# Designing a nanobody against a Sphingomonadaceae transcriptional regulator

The target is a transcriptional regulator from Sphingomonadaceae.

Target sequence: MAQDDQAPIAAHALQLALKAAGDNQSELARVCGCSQGAVWQMLNKPQPRLSHLYVLKVEQAYGIPRHLLRPDIYPRPIEAVQTDQVQAA

Starting nanobody (VHH), numbered sequentially along the chain: QVQLQESGGGLVQPGGSLRLSCAASGSTSGIRIMGWYRQDPGKGRELVALIHALGPTLYAGSVKGRFTISRDNAKNTVYLEMSSLKPEDTAVYYCNAHARLRSGGFADFWGQGTQVTVSS

The predicted pose of the binder on its target:
Amino acid sequence: MAQDDQAPIAAHALQLALKAAGDNQSELARVCGCSQGAVWQMLNKPQPRLSHLYVLKVEQAYGIPRHLLRPDIYPRPIEAVQTDQVQAA
Amino acid sequence: QVQLQESGGGLVQPGGSLRLSCAASGSTSGIRIMGWYRQDPGKGRELVALIHALGPTLYAGSVKGRFTISRDNAKNTVYLEMSSLKPEDTAVYYCNAHARLRSGGFADFWGQGTQVTVSS
Repeated sequence: MAQDDQAPIAAHALQLALKAAGDNQSELARVCGCSQGAVWQMLNKPQPRLSHLYVLKVEQAYGIPRHLLRPDIYPRPIEAVQTDQVQAA
Repeated sequence: QVQLQESGGGLVQPGGSLRLSCAASGSTSGIRIMGWYRQDPGKGRELVALIHALGPTLYAGSVKGRFTISRDNAKNTVYLEMSSLKPEDTAVYYCNAHARLRSGGFADFWGQGTQVTVSS
């Protein structure tokens, strides 16, 4: 029973991105470089999550960490000491 | 850079409450998110709660409704109010800040961790 709570975290991180975009799907689409329809589809899937194509753009624009947007792709931080290892991806 | 100082951990009985604090100092203007992760031995740090600079919060499902994150901007401090604590909440809790660097990328900064133990 692995990481079942990762899907809710990714969905919440996508909602955080939408909130950062002023609850405006067209603005989030502009940040992603995709259509509003693509944003709508991501939000309305059974397990909403940001497409991997847009993760770094959303992190750059809003400061939402990649490991929250796509925990299935980017590992959670495991170190207590301040290092740049989390950014090495 | 950013330094984070945690406090408030300890031993508490099931059903009890604790309040964790995390004060940020140094180059804090780039911070976009602050929050709390926790770690069981041998696992990565899992998200507990965070608060975005714009105000919105995010909680792990296992703590939603029991934990509350808040921010005191005047003190550059975030708090985690933990109530209805369960043995499963036992972990080292780490404060995190996710901040934009002057180089344009992002980095995570971490506190040293504070132990929370929920035991009869």

All structures and binding effects described here are computed predictions, not experimental measurements.

## 1. H52Y/P56T/L58M

The CDR2 mutations H52Y/P56T/L58M rank far worse than the starting design, which remains the parent sequence. In the parent, H52 touches target L16 and hydrogen-bonds to the backbone of target Y62, P56 meets target L16 and K19, and L58 rests against target H12. The candidate cannot be placed reliably on the target, so contacts do not reveal which mutation is responsible.

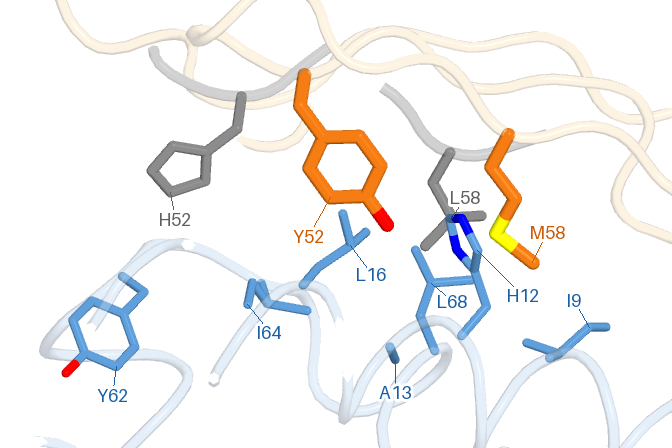
H52Y and L58M, with old side chains in gray, new ones in orange, and target residues including H12, L16 and Y62 in blue. In every panel, a dashed line is a polar contact in that particular model; the discussion ignores those that don't recur across predictions.

## 2. R32S/H52R/F109N

R32S/H52R/F109N is predicted to bind more weakly and is set aside. R52 preserves the histidine's contacts, S32 adds a hydrogen bond to the backbone of target G63, and position 109 stays off the target. However, the binder moves, separating I33, L54 and P56 from target I64, A20 and L16, respectively. New polar contacts may not repay this lost nonpolar packing.

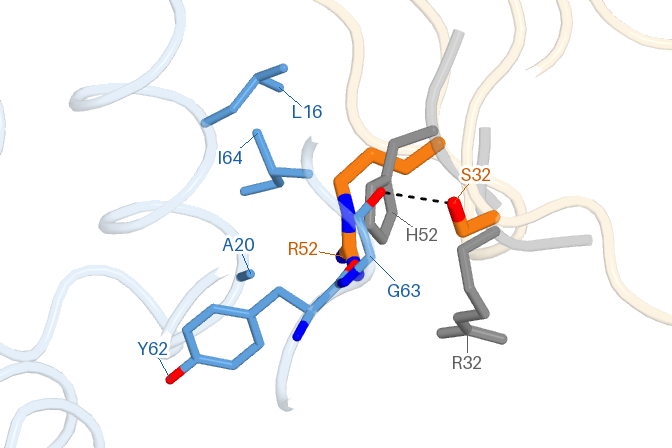
H52R and R32S near target L16, Y62 and G63.

## 3. L54I/F106L/F109W

L54I/F106L/F109W is expected to reduce affinity, and the parent sequence stands. In CDR3, F106 covers target E59, Q60 and G63, whereas leucine reaches E59 and R66. A flat ring may suit this helix end better. The cause is uncertain, since I54, which still meets target A20, and W109, which grazes target A80 and Q82, arrive with it.

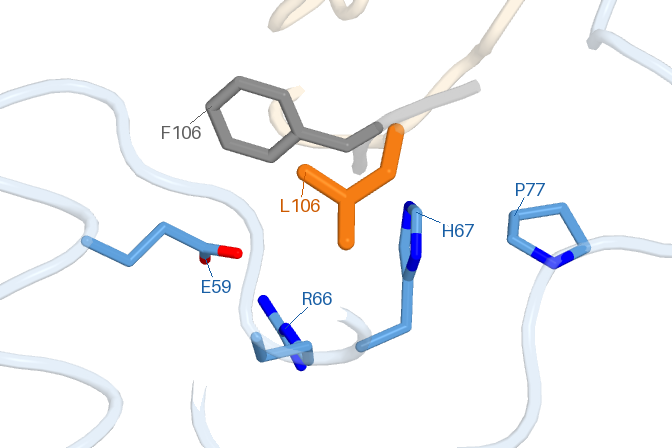
F106L near target E59 and R66, with the old binder laid onto the new pose.

## 4. R32K/L58F

R32K/L58F is predicted to bind more tightly and becomes the parent sequence. K32 in CDR1 touches target G63 as arginine does, while F58 extends beyond target H12 to P8 and I9. This broader nonpolar contact plausibly explains the gain, even though I33 leaves target I64 and H52 loses its hydrogen bond to target Y62.

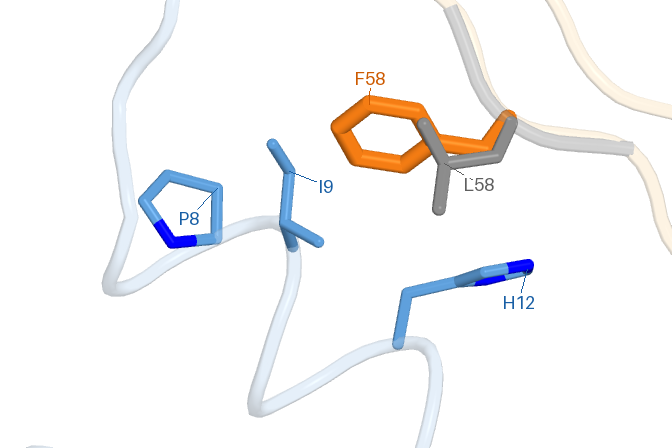
L58F beside target P8, I9 and H12, with the old binder laid onto the new pose.

## 5. K32L/D108I

K32L/D108I is predicted to destabilize the complex greatly and is dropped. Binder positions 32 and 108 still touch target G63 and P77, respectively, but the pose changes. Although H52 regains its hydrogen bond, H52, L54 and F58 part from target L16, A20 and P8. Replacing two charged side chains with greasy ones gains no new partner at either site and may disturb the fit elsewhere.

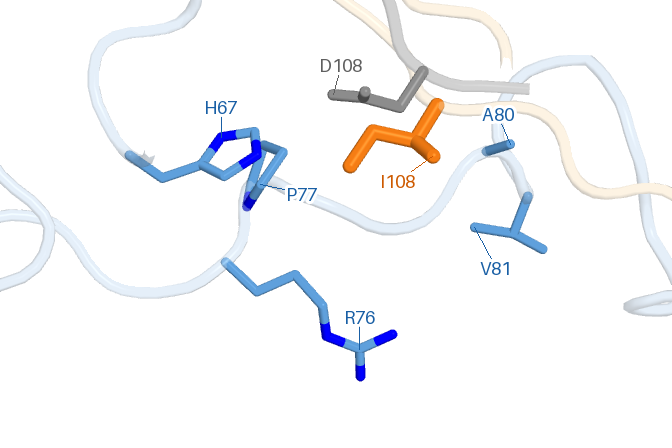
D108I near target H67, R76 and P77.

## 6. P56F/H98F

P56F/H98F is expected to enhance affinity, and both mutations are carried forward. F56 keeps the proline's partners, target L16 and K19. In CDR3, H98 touches only target P65, whereas F98 also lies against E59 and G63. The larger, nonpolar ring may fill this site better, although neither mutation is tested alone. Binder L54 meanwhile loses target A20.

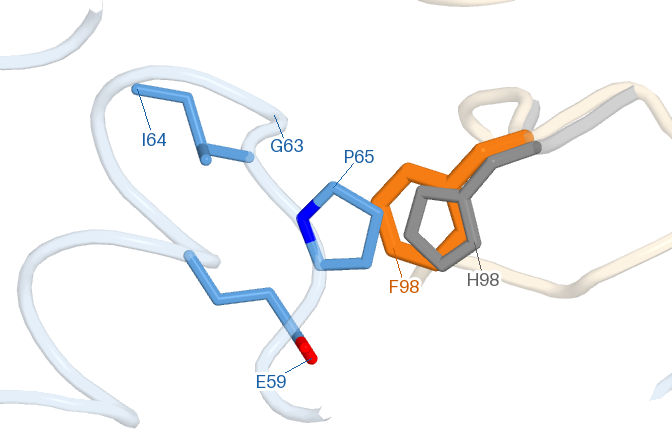
H98F beside target E59, G63 and P65.

## 7. F56L/R100D

F56L/R100D is predicted to be harmless but no improvement, so the parent sequence is kept. Leucine still reaches target L16 and K19, suggesting that this patch does not require a ring. D100 gives up the arginine's hydrogen bond to the backbone of target Q60. That bond may contribute little, or a new contact between binder L54 and target K19 may compensate.

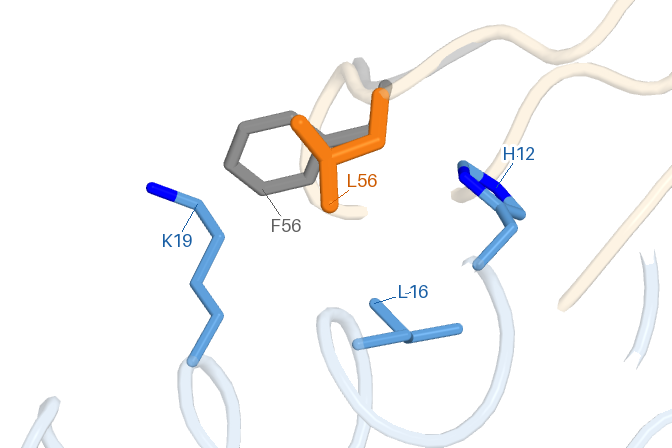
F56L near target H12, L16 and K19.

## 8. H52I/F56L/L101F

H52I/F56L/L101F ranks far worse and is discarded. No dependable binding arrangement emerges. Since F56L is tolerated in candidate 7 and L101 has no lasting target contact, suspicion falls on H52I. A branched side chain with no polar group may fit poorly where histidine sits against target L16.

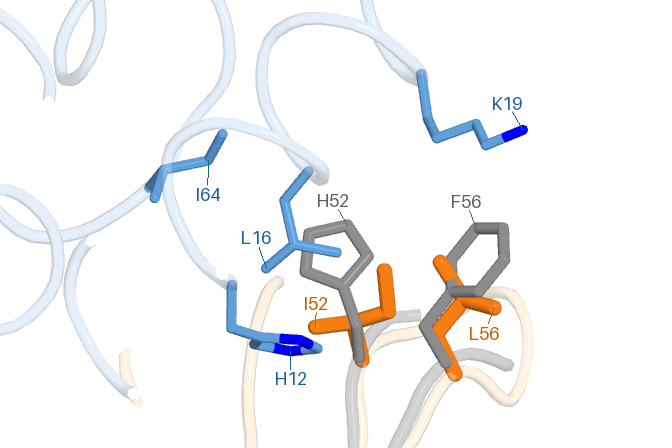
F56L and H52I near target L16, K19 and I64, with the variant laid onto the earlier design's pose.

## 9. H52D/D108N

H52D/D108N is predicted to be very harmful, leaving the parent sequence unchanged. Again the binder's placement is uncertain. In the parent, D108 only brushes target H67, whereas H52 lies against target L16. Putting a short, charged carboxylate beside that leucine seems the likelier problem, though D108N may contribute.

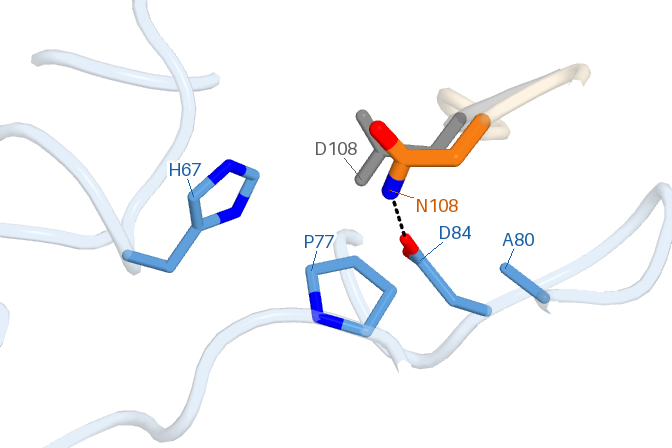
D108N near target H67 and P77.

## 10. K32Q/F58A/R100S

K32Q/F58A/R100S is predicted to bind much more weakly and is not retained. Without a trustworthy pose, only the parent's contacts offer clues. Alanine removes the ring that spans target P8, I9 and H12, probably a substantial loss of packing. The other mutations also alter the binder residues that meet target G63 and Q60.

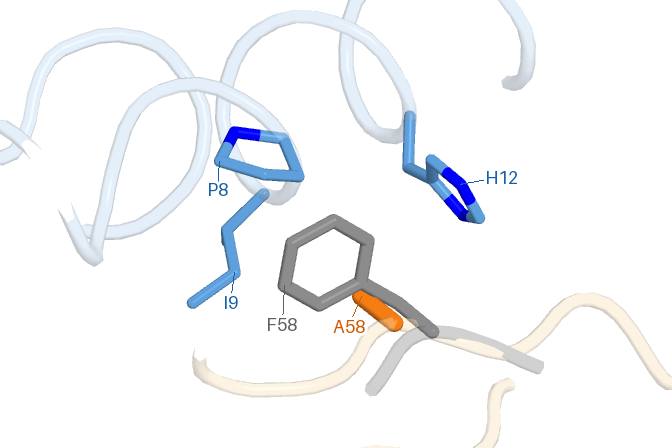
F58A beside target P8, I9 and H12.

## 11. K32R/F56L/F98V

K32R/F56L/F98V is expected to reduce affinity sharply, so the parent sequence stays. V98 retains target P65 but no longer reaches E59 or G63, and R32 also loses hold of target G63. L56 keeps its partners. Valine may be too short to support this part of the interface, where binder R100 also loses its hydrogen bond to target Q60.

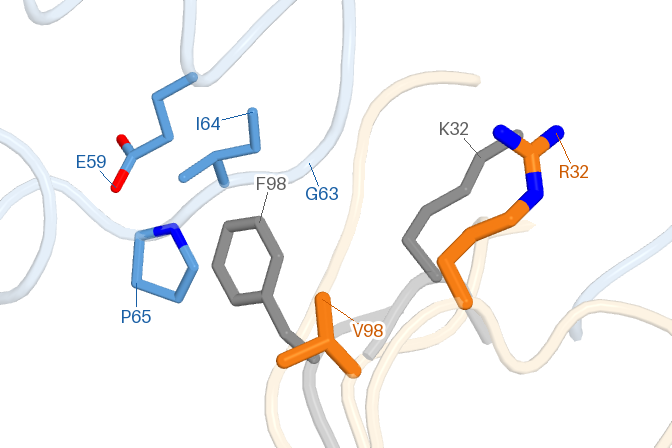
F98V and K32R near target E59, G63 and P65.

## 12. I33Y/F58I

I33Y/F58I ranks far worse and is rejected. Y33 adds target L68 to its contact with P65, and I58 trades target P8 for L68. As the binder shifts, L47 leaves target I9 and H52 leaves target L16. The bulkier tyrosine or the branched isoleucine may gain local contacts at the expense of the overall fit.

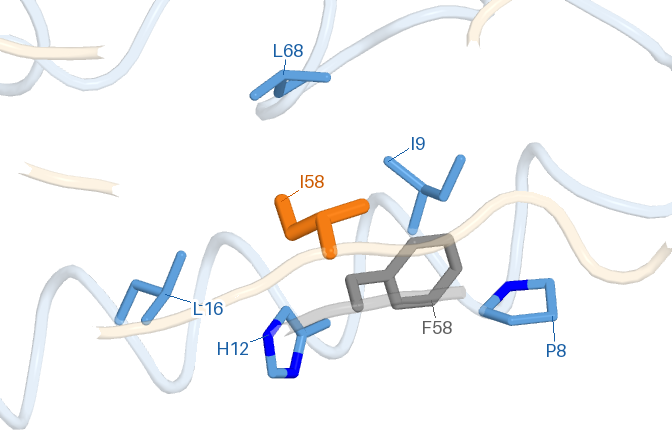
F58I among target P8, I9, H12 and L68.

## 13. F58L/F98L/L101E

F58L/F98L/L101E is predicted to destabilize the complex strongly and is not adopted. L58 keeps only target H12, while L98 holds target P65 and exchanges E59 and G63 for H67. E101 makes no persistent contact. Reduced coverage at the two former phenylalanine sites probably outweighs the restored hydrogen bond from H52 to target Y62.

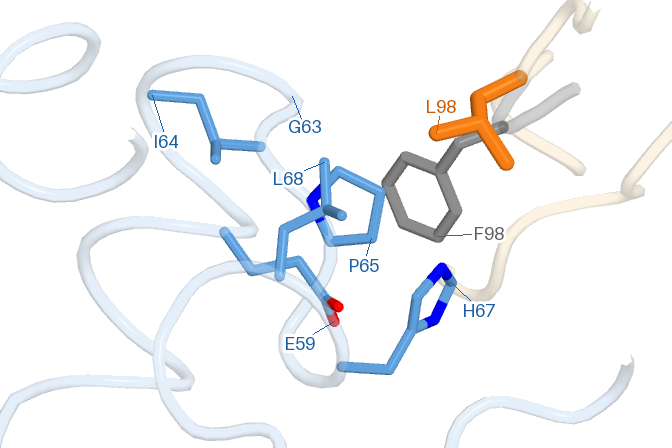
F98L near target E59, G63, P65 and H67.

## 14. T57S/F58M/F109M

T57S/F58M/F109M is predicted to stabilize the complex and becomes the parent sequence. M58 releases target P8 but holds I9 and H12, while positions 57 and 109 shed faint contacts with target H12 and D84. H52 recovers its bond to the backbone of target Y62, and L54 returns to target A20. Flexible methionine may let CDR2 settle without sacrificing target I9, but the three mutations share the credit.

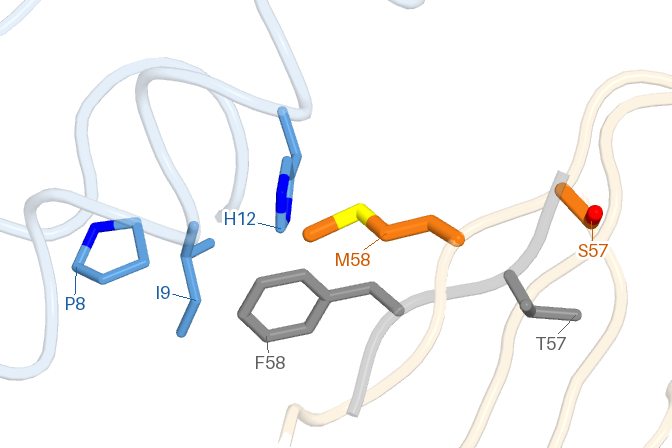
F58M and T57S beside target P8, I9 and H12.

## 15. A53V/G105P

A53V/G105P is predicted to be harmful and is set aside. Neither position contacts the target steadily before or after, so direct contacts do not explain the result. Proline may restrict the CDR3 backbone, or valine may crowd CDR2. In the altered pose, target R76 loses its hydrogen bond from binder Y37 and its contact with binder W110.

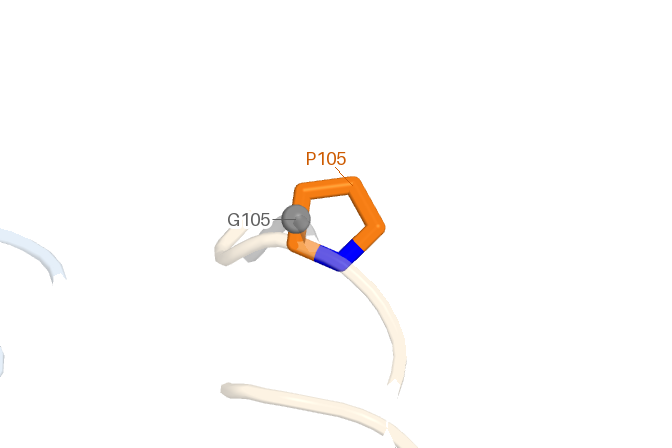
G105P, with no target residue close enough to be drawn.

## 16. S57T/M58F/G105P

S57T/M58F/G105P ranks worse, and the parent sequence is retained. The two reversions restore a glancing contact between T57 and target H12 and bring F58 back to target P8. Binder D108 also gains a hydrogen bond to target H67, while P105 stays clear of the target. Added contacts therefore do not guarantee tighter predicted binding.

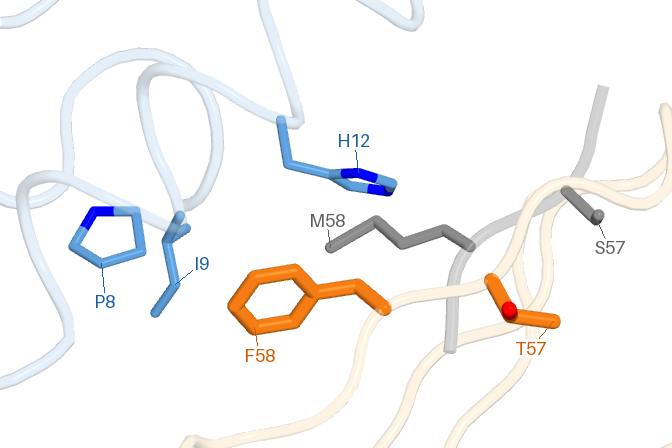
M58F and S57T beside target P8, I9 and H12.

## 17. M58F/G105P

M58F/G105P is predicted to bind more weakly and is dropped. F58 again reaches target P8, but H52 loses its bond to target Y62. Keeping S57 is thus not enough to rescue the previous candidate. Every candidate containing G105P ranks worse, which casts doubt on the proline without isolating its effect.

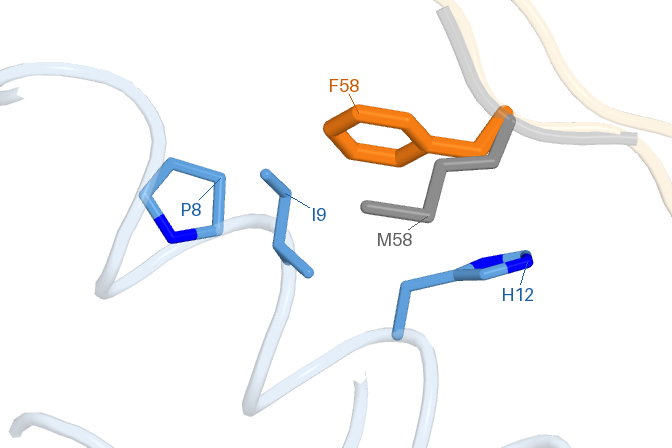
M58F near target P8, I9 and H12, with the old binder laid onto the new pose.

## 18. K32D/L54S/M58S

K32D/L54S/M58S is expected to reduce affinity and is not kept. D32 touches target Y62 as well as G63, and S58 hydrogen-bonds to target H12. However, S54 and S58 no longer reach target A20 and I9. Small polar side chains appear to be poor substitutes at these nonpolar contacts.

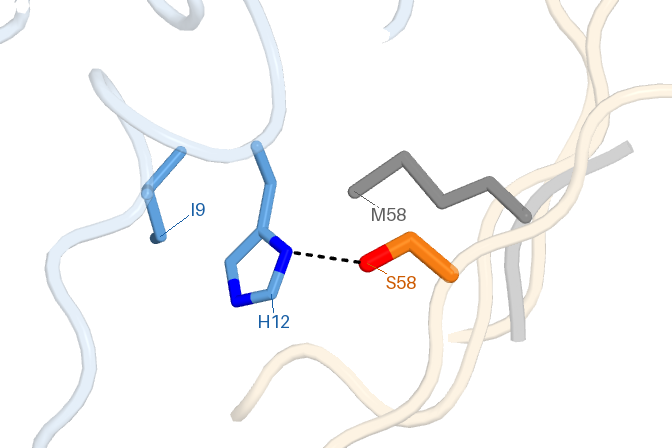
M58S beside target I9 and H12.

## The resulting design

Candidate 14 is the best overall and ranks far better than the starting design, with a confidently predicted interface. It carries R32K/P56F/T57S/L58M/H98F/F109M.

Final sequence: QVQLQESGGGLVQPGGSLRLSCAASGSTSGIKIMGWYRQDPGKGRELVALIHALGFSMYAGSVKGRFTISRDNAKNTVYLEMSSLKPEDTAVYYCNAFARLRSGGFADMWGQGTQVTVSS

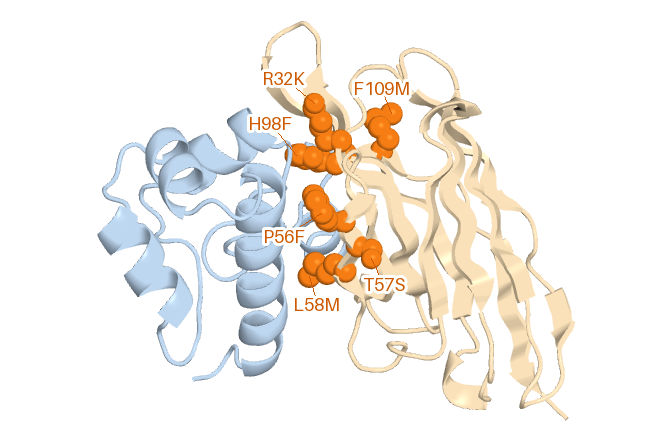
The whole final complex, with the target in pale blue, the binder in pale orange, and side chains that differ from the start as orange spheres.

## What this target wants from a binder

The predictions favor a largely nonpolar CDR2 against the target's helical surface: L54 at target A20, phenylalanine or leucine at 56 against target L16 and K19, and methionine at 58 across target I9 and H12, where phenylalanine also serves. Histidine is favored at 52, where it can both touch target L16 and bond to the backbone of target Y62. Every candidate replacing it ranks worse, although each carries other mutations.

In CDR3, the predictions favor aromatic rings at 98 and 106, together covering target E59, Q60, G63 and P65, with K32 and I33 of CDR1 alongside. Target R76 takes polar partners in the final model: hydrogen bonds from binder Y37 and N96 and a salt bridge from D108. Framework R45 and W110 rest against target I78.

With the caution that mutations are always tested in groups, the predictions argue against small side chains at binder positions 54 and 58, aliphatic replacements at 98 and 106, extra bulk at 33, proline at 105, and loss of the aspartate at 108.